The target is the HPt domain-containing protein from Berkiella.

Target sequence: MGSSVVSPNINTQLLNDFQVAFQKDLGELIELYLIDARKKFSNLLSALEAKNLENFTGAARELRRRSIDVGAISFSHSCLALEISTQEMRLEHLKKIVFQLEIQFNEVEEELLHIKAAHVAKIKKPF

Starting binder, a minibinder: SRRRRRRARILASALLWFSEFKLRRAGREASKGPGEEGERIIRQAIRTVPRLFRRVLRRIARD

The two are predicted to dock like this:
Amino acid sequence: MGSSVVSPNINTQLLNDFQVAFQKDLGELIELYLIDARKKFSNLLSALEAKNLENFTGAARELRRRSIDVGAISFSHSCLALEISTQEMRLEHLKKIVFQLEIQFNEVEEELLHIKAAHVAKIKKPF
Amino acid sequence: SRRRRRRARILASALLWFSEFKLRRAGREASKGPGEEGERIIRQAIRTVPRLFRRVLRRIARD
């Protein structure tokens, strides 16, 4: 059963497309995404504390959009699920979903940092 | 195919987002007035954004 999720957060074919197109700029794209995503994620948590559904939904939407922009498609689907869940307006449920999303994001972050490091090494040592 | 078109749309989206960042950063530096670091950032954006745009469009157009 469990072979399908080895790289569930970043699609390999899409990663190859990004490496070819962005070349040396790929590392900067990854850095920008991680900084931006952490800010949006912090905004999710702040919106929950303030009980501000509009800010919560907006942060989830932006996190979804930016995750697509770096090829984190599976994570973007989780962000969409969170965005849709705001229609229920139950704080305890939203908190649980945000917690689960944070765990997934940590995995995405690890994968992207590894991809960045591997890409830089390839560029510096083509042999 | 459906997968190829999806990847092309994602690549284009990433290009637009990255380009927006580079151009916004260059605009902020231009607003600060003259400086070596600002001029370097602006030149990098002017050279990088069109190069990436051409490269991405060529890759999309091949398919």
């Amino acid at each position: 059963m469990g072979s399908s999720v080895v790289s569930p957060n970043i699609n390999t074919q899409l990663l190859n497309d990004f490496q070819v197109a962005f070349q040396k700029d790929l590392g900067e794209l990854i850095e920008l995404y991680l900084i931006d995503a952490r800010k949006k994620f912090s905004n999710l948590l702040s919106a929950l504390e303030a009980k501000n559904l509009e800010n919560f939904t907006g942060a989830a939407r932006e996190l979804r959009r930016r995750s697509i922009d770096v090829g984190a498609i599976s994570f973007s689907h989780s962000c969409l699920a969170l965005e849709i869940s705001t229609q229920e307006m139950r704080l305890e449920h939203l908190k649980k979903i945000v917690f689960q999303l944070e765990i997934q994001f940590n995995e995405v972050e690890e994968e992207l940092l590894h991809i960045k490091a591997a890409h830089v090494a390839k560029i510096k040592k083509p042999f | 195919s459906r997968r190829r078109r999806r990847r092309a749309r994602i690549l284009a989206s990433a290009l637009l987002w990255f380009s927006e960042f580079k151009l916004r950063r260059a605009g902020r530096e231009a607003s600060k007035g003259p400086g070596e670091e600002g001029e370097r950032i602006i030149r990098q954006a002017i050279r990088t954004v069109p190069r990436l745009f051409r490269r991405v469009l060529r890759r999309i157009a091949r398919d």

Every structure and binding outcome described here is a computational prediction, not a measurement.

## Design 1: positions 17 and 21

The starting binder, which serves as the first template, receives valine in place of Trp17 and tyrosine in place of Phe21, both on its first helix. Trp17 lies against the target's Leu29, Leu32, Tyr33, Asp36 and Arg66, while Phe21 touches the target's Leu32.

Versus the template, this variant is probably by far the weaker binder. It yields no reliable model of the complex, so its contacts are unknown. Valine seems too small to cover the surface that tryptophan spans, but the two changes cannot be judged separately here. Neither is kept.

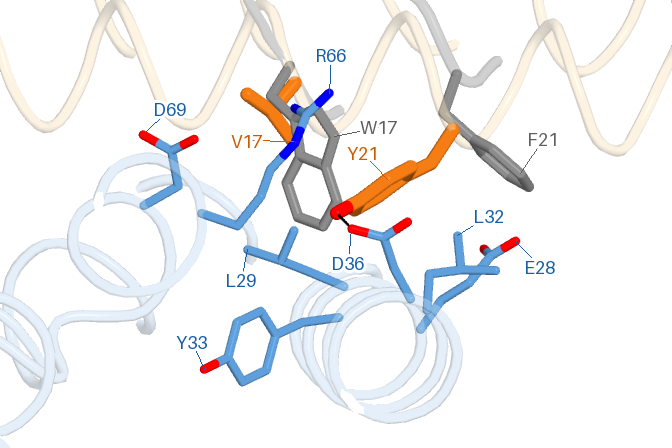
Valine for Trp17 and tyrosine for Phe21 near the target's Leu29, Leu32, Tyr33 and Arg66, with old side chains gray, new ones orange and target residues blue. Only one of the repeated predictions is pictured each time, with dashes for its possible hydrogen bonds; the discussion ignores those that don't recur across predictions.

## Design 2: position 17

Threonine goes in place of Trp17, removing the large ring that reaches from the target's Leu29 and Leu32 across to its Arg66.

Given this change, the binder will likely bind the target worse. Thr17 touches the target's Arg66 and hydrogen-bonds to its Asp69, but reaches neither the leucines nor Tyr33 and Asp36. The binder's Phe21 picks up those last two, and its Glu20 forms a salt bridge with the target's Arg66. These gains apparently fail to repay the loss of a broad, largely nonpolar contact, and Trp17 stays.

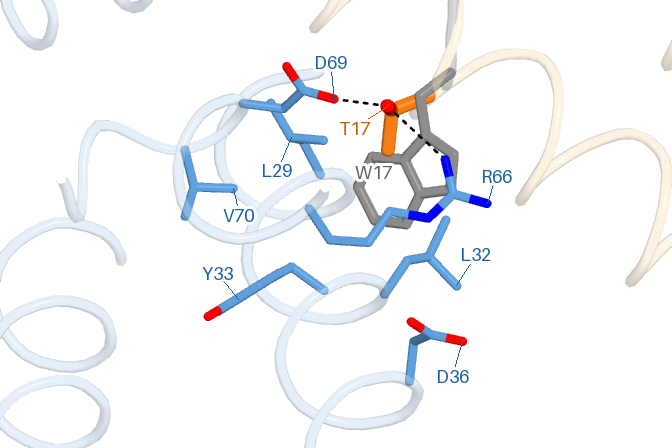
Threonine for Trp17, with the target's Leu29, Leu32, Tyr33, Arg66 and Asp69.

## Design 3: position 17

This design has arginine in place of Trp17, whose neighbors on the target include two leucines, the acidic Asp36 and the basic Arg66.

Its predicted standing is far below the template's, and it cannot be placed on the target with any certainty. Arginine is long, but it brings a charge to the leucines and may be repelled by the target's Arg66. Taken with the threonine result, this suggests that the site favors a wide, mostly nonpolar side chain and that length alone is not enough. The change is dropped.

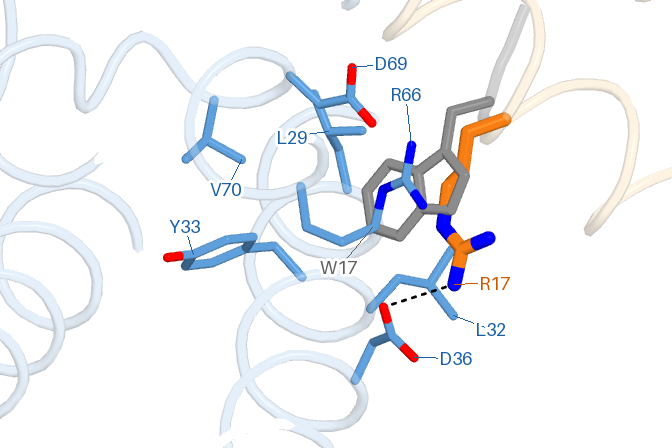
Arginine for Trp17, with the target's Leu29, Leu32, Asp36 and Arg66.

## Design 4: position 11

Arginine goes in place of Leu11, a first-helix residue that rests on the target's Phe18, Ala21 and Phe22.

The variant probably binds much less strongly. No dependable bound arrangement emerges. Leucine suits this nonpolar patch, whereas arginine would presumably have to shed water from its charged tip to fit beside the two aromatic rings. Leu11 is retained.

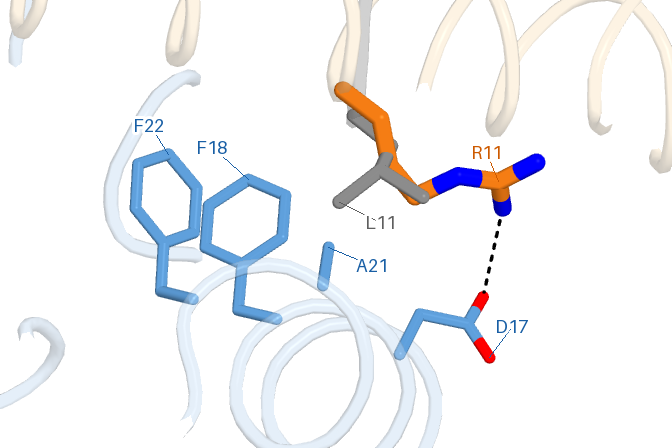
Arginine for Leu11, with the target's Asp17, Phe18, Ala21 and Phe22.

## Design 5: position 15

One helical turn further along, the binder takes phenylalanine in place of Leu15, which only grazes the target's Phe22.

There is reason to expect that this makes binding stronger. Phe15 also just brushes the target's Phe22, while the binder's Leu11 gains a contact with the target's Asp17. The larger ring may settle the helix a little differently, though the contacts do not clearly explain the gain. Phe15 joins the template.

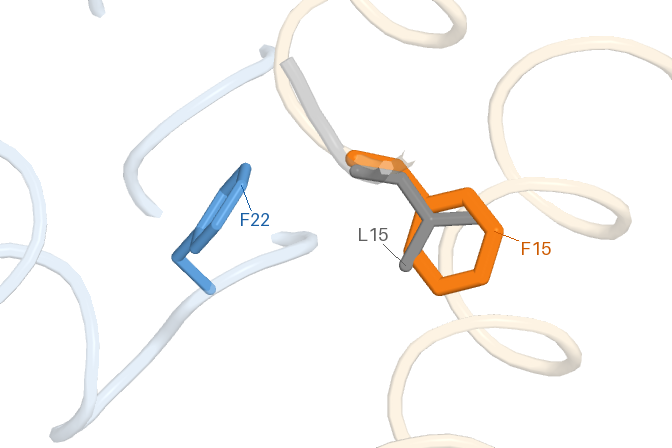
Phenylalanine for Leu15, beside the target's Phe22.

## Design 6: position 59

On the binder's second helix, tyrosine goes in place of Arg59. In the template, this arginine lies along the target's Asp17 and Val20 and forms a salt bridge with the aspartate.

The change leaves predicted affinity about as it is. Tyr59 touches the same two residues and trades the salt bridge for a hydrogen bond, while the binder's Leu11 loses touch with the target's Asp17. A long side chain with a hydrogen-bond donor seems sufficient here, charged or not. The template keeps Arg59.

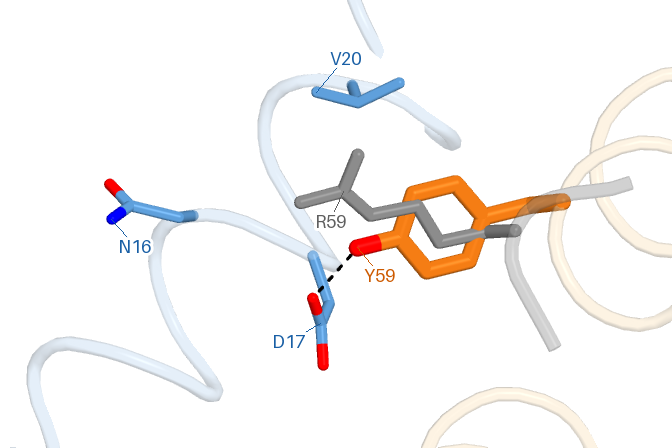
Tyrosine for Arg59, with the target's Asn16, Asp17 and Val20.

## Design 7: position 63

The binder's last residue changes, with leucine in place of Asp63. The aspartate sits beyond the second helix and has no lasting contact with the target.

Versus the template, the leucine variant is probably the stronger binder. Leu63 makes only glancing contact with the target's Asp17, and the binder's Leu11 no longer rests on the target's Ala21. So little new contact hardly explains the result, but removing a negative charge near the target's aspartate may relieve some repulsion. Leu63 is carried forward alongside Phe15.

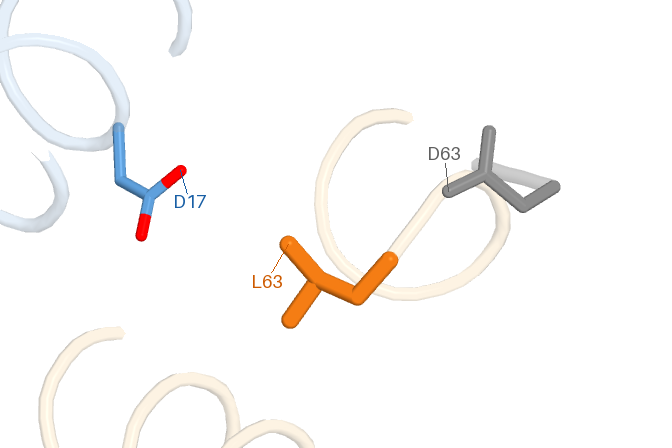
Leucine for Asp63 near the target's Asp17, with the old binder laid onto the new pose.

## Design 8: position 44

Arginine goes in place of Gln44, a second-helix residue that makes no consistent contact with the target.

With this change, the binder will likely bind no differently. Arg44 does not engage the target either, so the added positive charge apparently finds no steady partner. Gln44 remains.

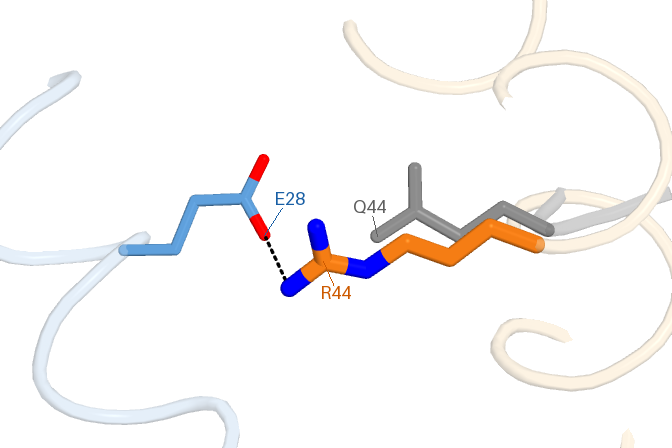
Arginine for Gln44, with the target's Glu28.

## Design 9: positions 18 and 51

This design puts glutamine in place of the binder's Phe18 and asparagine in place of its Arg51. The phenylalanine, on the first helix, nestles among the target's Phe22, Asp25, Glu28 and Leu29. The arginine, on the second, forms a salt bridge with the target's Asp25 but also sits near the like-charged Lys24.

The pair is predicted to underperform the template by a wide margin, and the modelled complex is too uncertain to read. Losing a well-surrounded aromatic ring could be responsible, as could losing the salt bridge, or both. Neither change is kept.

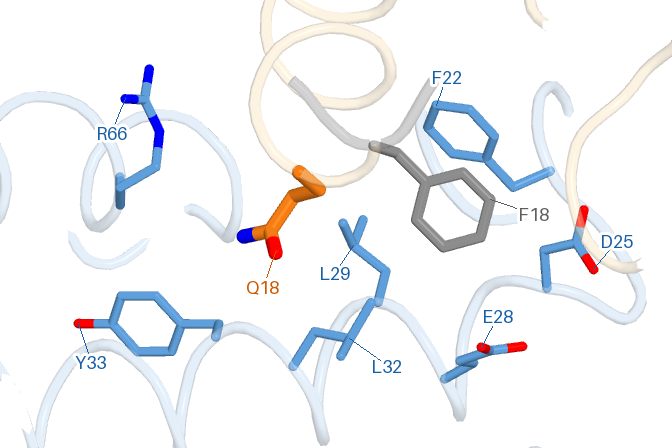
Glutamine for the binder's Phe18, with the target's Phe22, Asp25, Glu28 and Leu29.

## Design 10: position 14

Aspartate goes in place of Ala14, whose methyl group projects from the first helix toward the target's Phe18, Phe22 and Asp69.

This variant probably binds far less strongly, and no trustworthy bound structure is found. Aspartate would push a larger, charged group against two aromatic rings and next to another carboxylate. Crowding, buried charge and repulsion may all contribute. Ala14 stays.

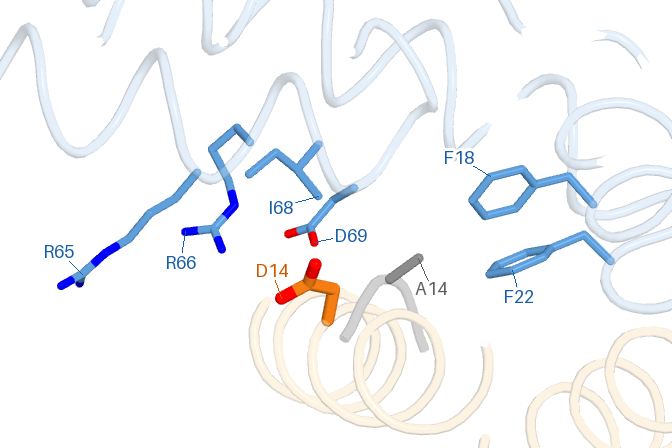
Aspartate for Ala14 near the target's Phe18, Phe22 and Asp69, with the variant laid onto the earlier design's pose.

## Design 11: positions 19 and 21

The first helix receives alanine in place of Ser19 and histidine in place of Phe21. The serine has no regular partner on the target, and the phenylalanine leans on the target's Leu32.

There is reason to expect that together these changes strengthen binding. Ala19 stays clear of the target and His21 keeps the contact with Leu32, so the contacts offer no explanation. Alanine favors helices more than serine does, and histidine may suit a partly exposed site, but neither can be credited alone. Both enter the template.

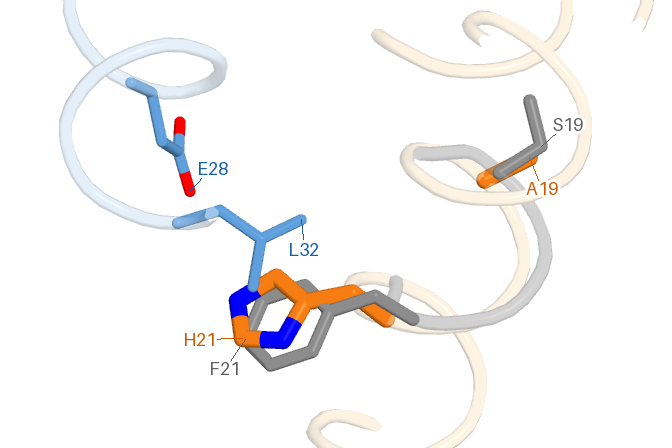
Histidine for Phe21 and alanine for Ser19, with the target's Glu28 and Leu32.

## Design 12: position 53

Arginine goes in place of Phe53, which lies on the second helix and does not engage the target.

Predicted affinity is essentially unchanged. Arg53 likewise stays out of the interface, which probably explains why so drastic a change in chemistry is tolerated. The template keeps Phe53.

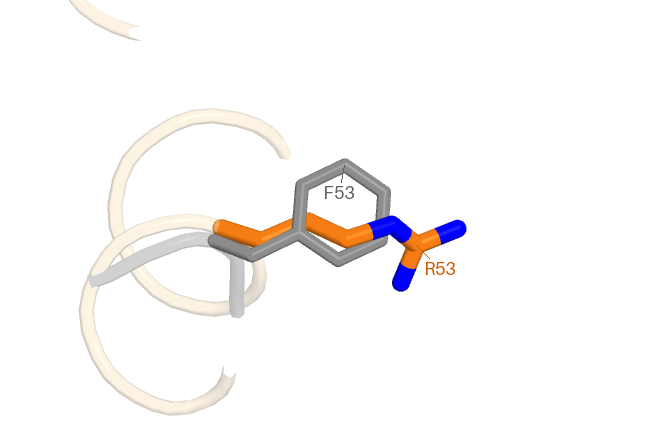
Arginine for Phe53, with no target residue close enough to be drawn.

## Design 13: positions 13 and 17

Aspartate goes in place of Ser13, and threonine in place of Trp17, both on the first helix. The serine hydrogen-bonds to the target's Asp69, and the tryptophan still covers the target's Leu29, Leu32, Tyr33, Asp36 and Arg66.

Versus the template, this variant is probably the weaker binder. Asp13 loses the hydrogen bond and only skims the target's Asp69, which bears the same charge. Thr17 hydrogen-bonds to that aspartate and touches the target's Arg66, leaving the rest of the tryptophan's contacts behind. The binder's Arg55 also stops resting on the target's Ala21. Threonine alone lowered predicted binding in an earlier template, so it may account for this result, and the share of Asp13 is unclear. Both changes are dropped.

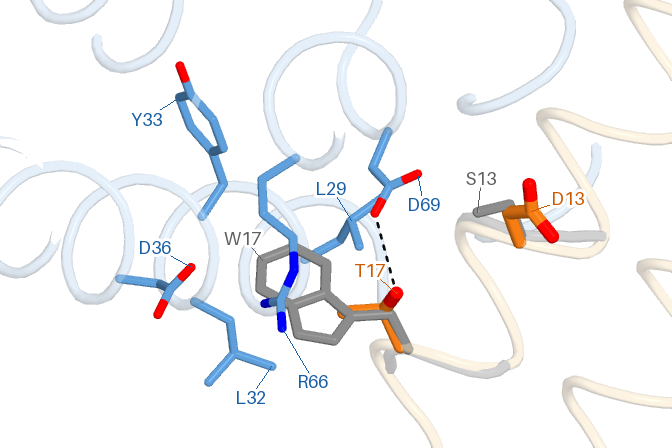
Threonine for Trp17 and aspartate for Ser13, with the target's Leu29, Leu32, Arg66 and Asp69.

## Design 14: position 27

Alanine goes in place of Gly27, a first-helix residue outside the interface.

Given alanine here, the binder will likely bind about equally well. Ala27 makes no stable contact with the target, and any stiffening of the helix seems too small to matter. Gly27 remains.

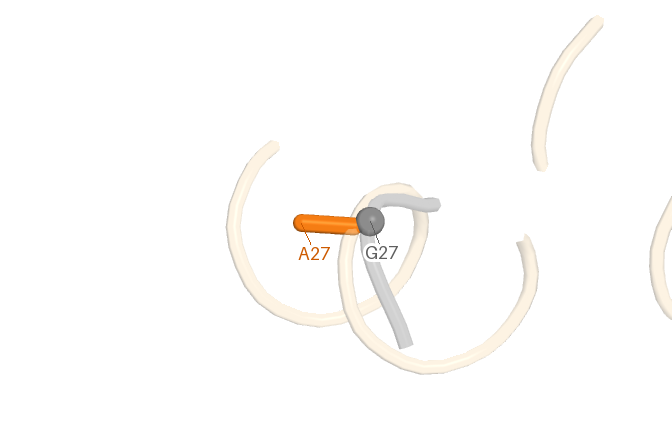
Alanine for Gly27, with no target residue near enough to appear.

## Design 15: position 3

Near the start of the first helix, glutamate goes in place of Arg3, which has no persistent contact with the target.

The variant is predicted to roughly match the template. Glu3 finds no partner either, suggesting that the sign of the charge matters little here. Arg3 is kept.

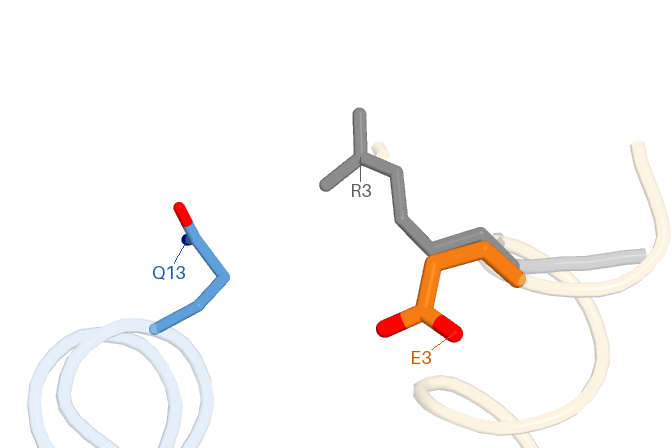
Glutamate for Arg3, with the target's Gln13.

## Design 16: positions 3 and 52

Isoleucine goes in place of Arg3, and valine in place of Leu52. The arginine is free of the target, while the leucine reaches from the second helix to the target's Phe22.

This variant probably binds about as strongly as the template. Ile3 remains unengaged, and Val52 touches both the target's Phe22 and its Asp25. The binder's Trp17 loses its contact with the target's Leu29. A smaller nonpolar side chain seems adequate at position 52, at least in this pairing. Neither change is adopted.

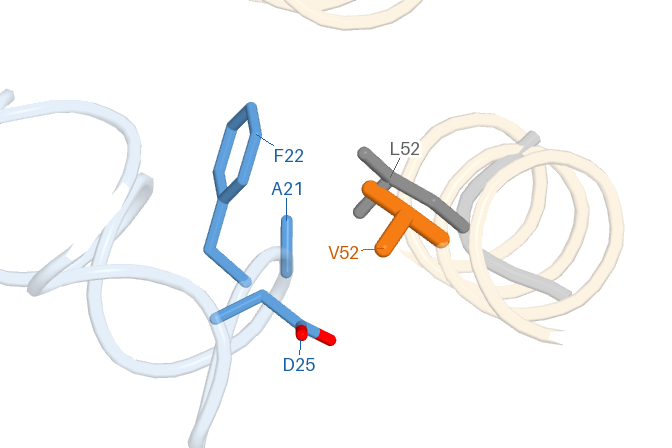
Valine for Leu52, with the target's Ala21, Phe22 and Asp25.

## What the target wants

The best binder overall is design 11, which carries Phe15, Ala19, His21 and Leu63. It is predicted to bind far better than the starting binder, and its interface is modelled with confidence.

Final sequence: SRRRRRRARILASAFLWFAEHKLRRAGREASKGPGEEGERIIRQAIRTVPRLFRRVLRRIARL

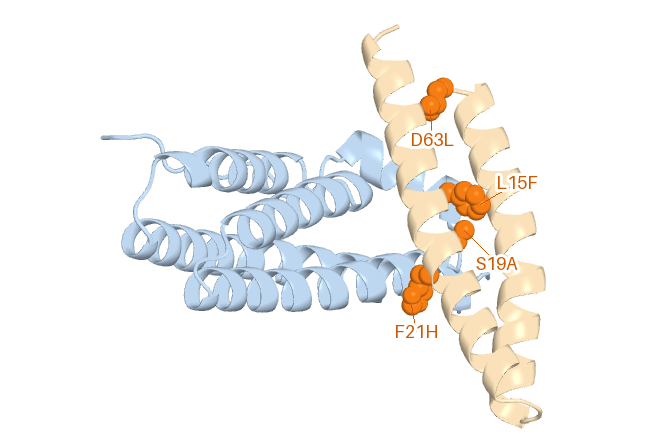
The whole final complex, with the target pale blue, the binder pale orange and the side chains that differ from the start as orange spheres.

The predictions favor a largely nonpolar face on the binder's first helix. Position 17 wants a broad ring such as tryptophan to span the target's Leu29, Leu32, Tyr33 and Arg66. Position 11 suits a nonpolar side chain such as leucine, and position 14 a small, uncharged one, both against the target's Phe18. The binder's Ile10, Phe18 and Leu52 extend this face, although none is tested alone.

Polar contacts surround that core. The binder's Ser13 hydrogen-bonds to the target's Asp69. Its Arg7 and Arg59 pair with the target's Asp17, its Arg51 and Arg55 with Asp25, and its Lys22 with Glu28. Of these, only Arg59 is changed on its own, and tyrosine is predicted to serve about as well.

The predicted gains come from the margins of the interface: phenylalanine at 15, leucine instead of aspartate at 63, and alanine at 19 together with histidine at 21. Changes at positions 3, 27, 44 and 53 make little computed difference. Above all, the predictions argue against shrinking Trp17, putting arginine at 11 or 17, putting aspartate at 14, or giving up the binder's Phe18 and Arg51 together.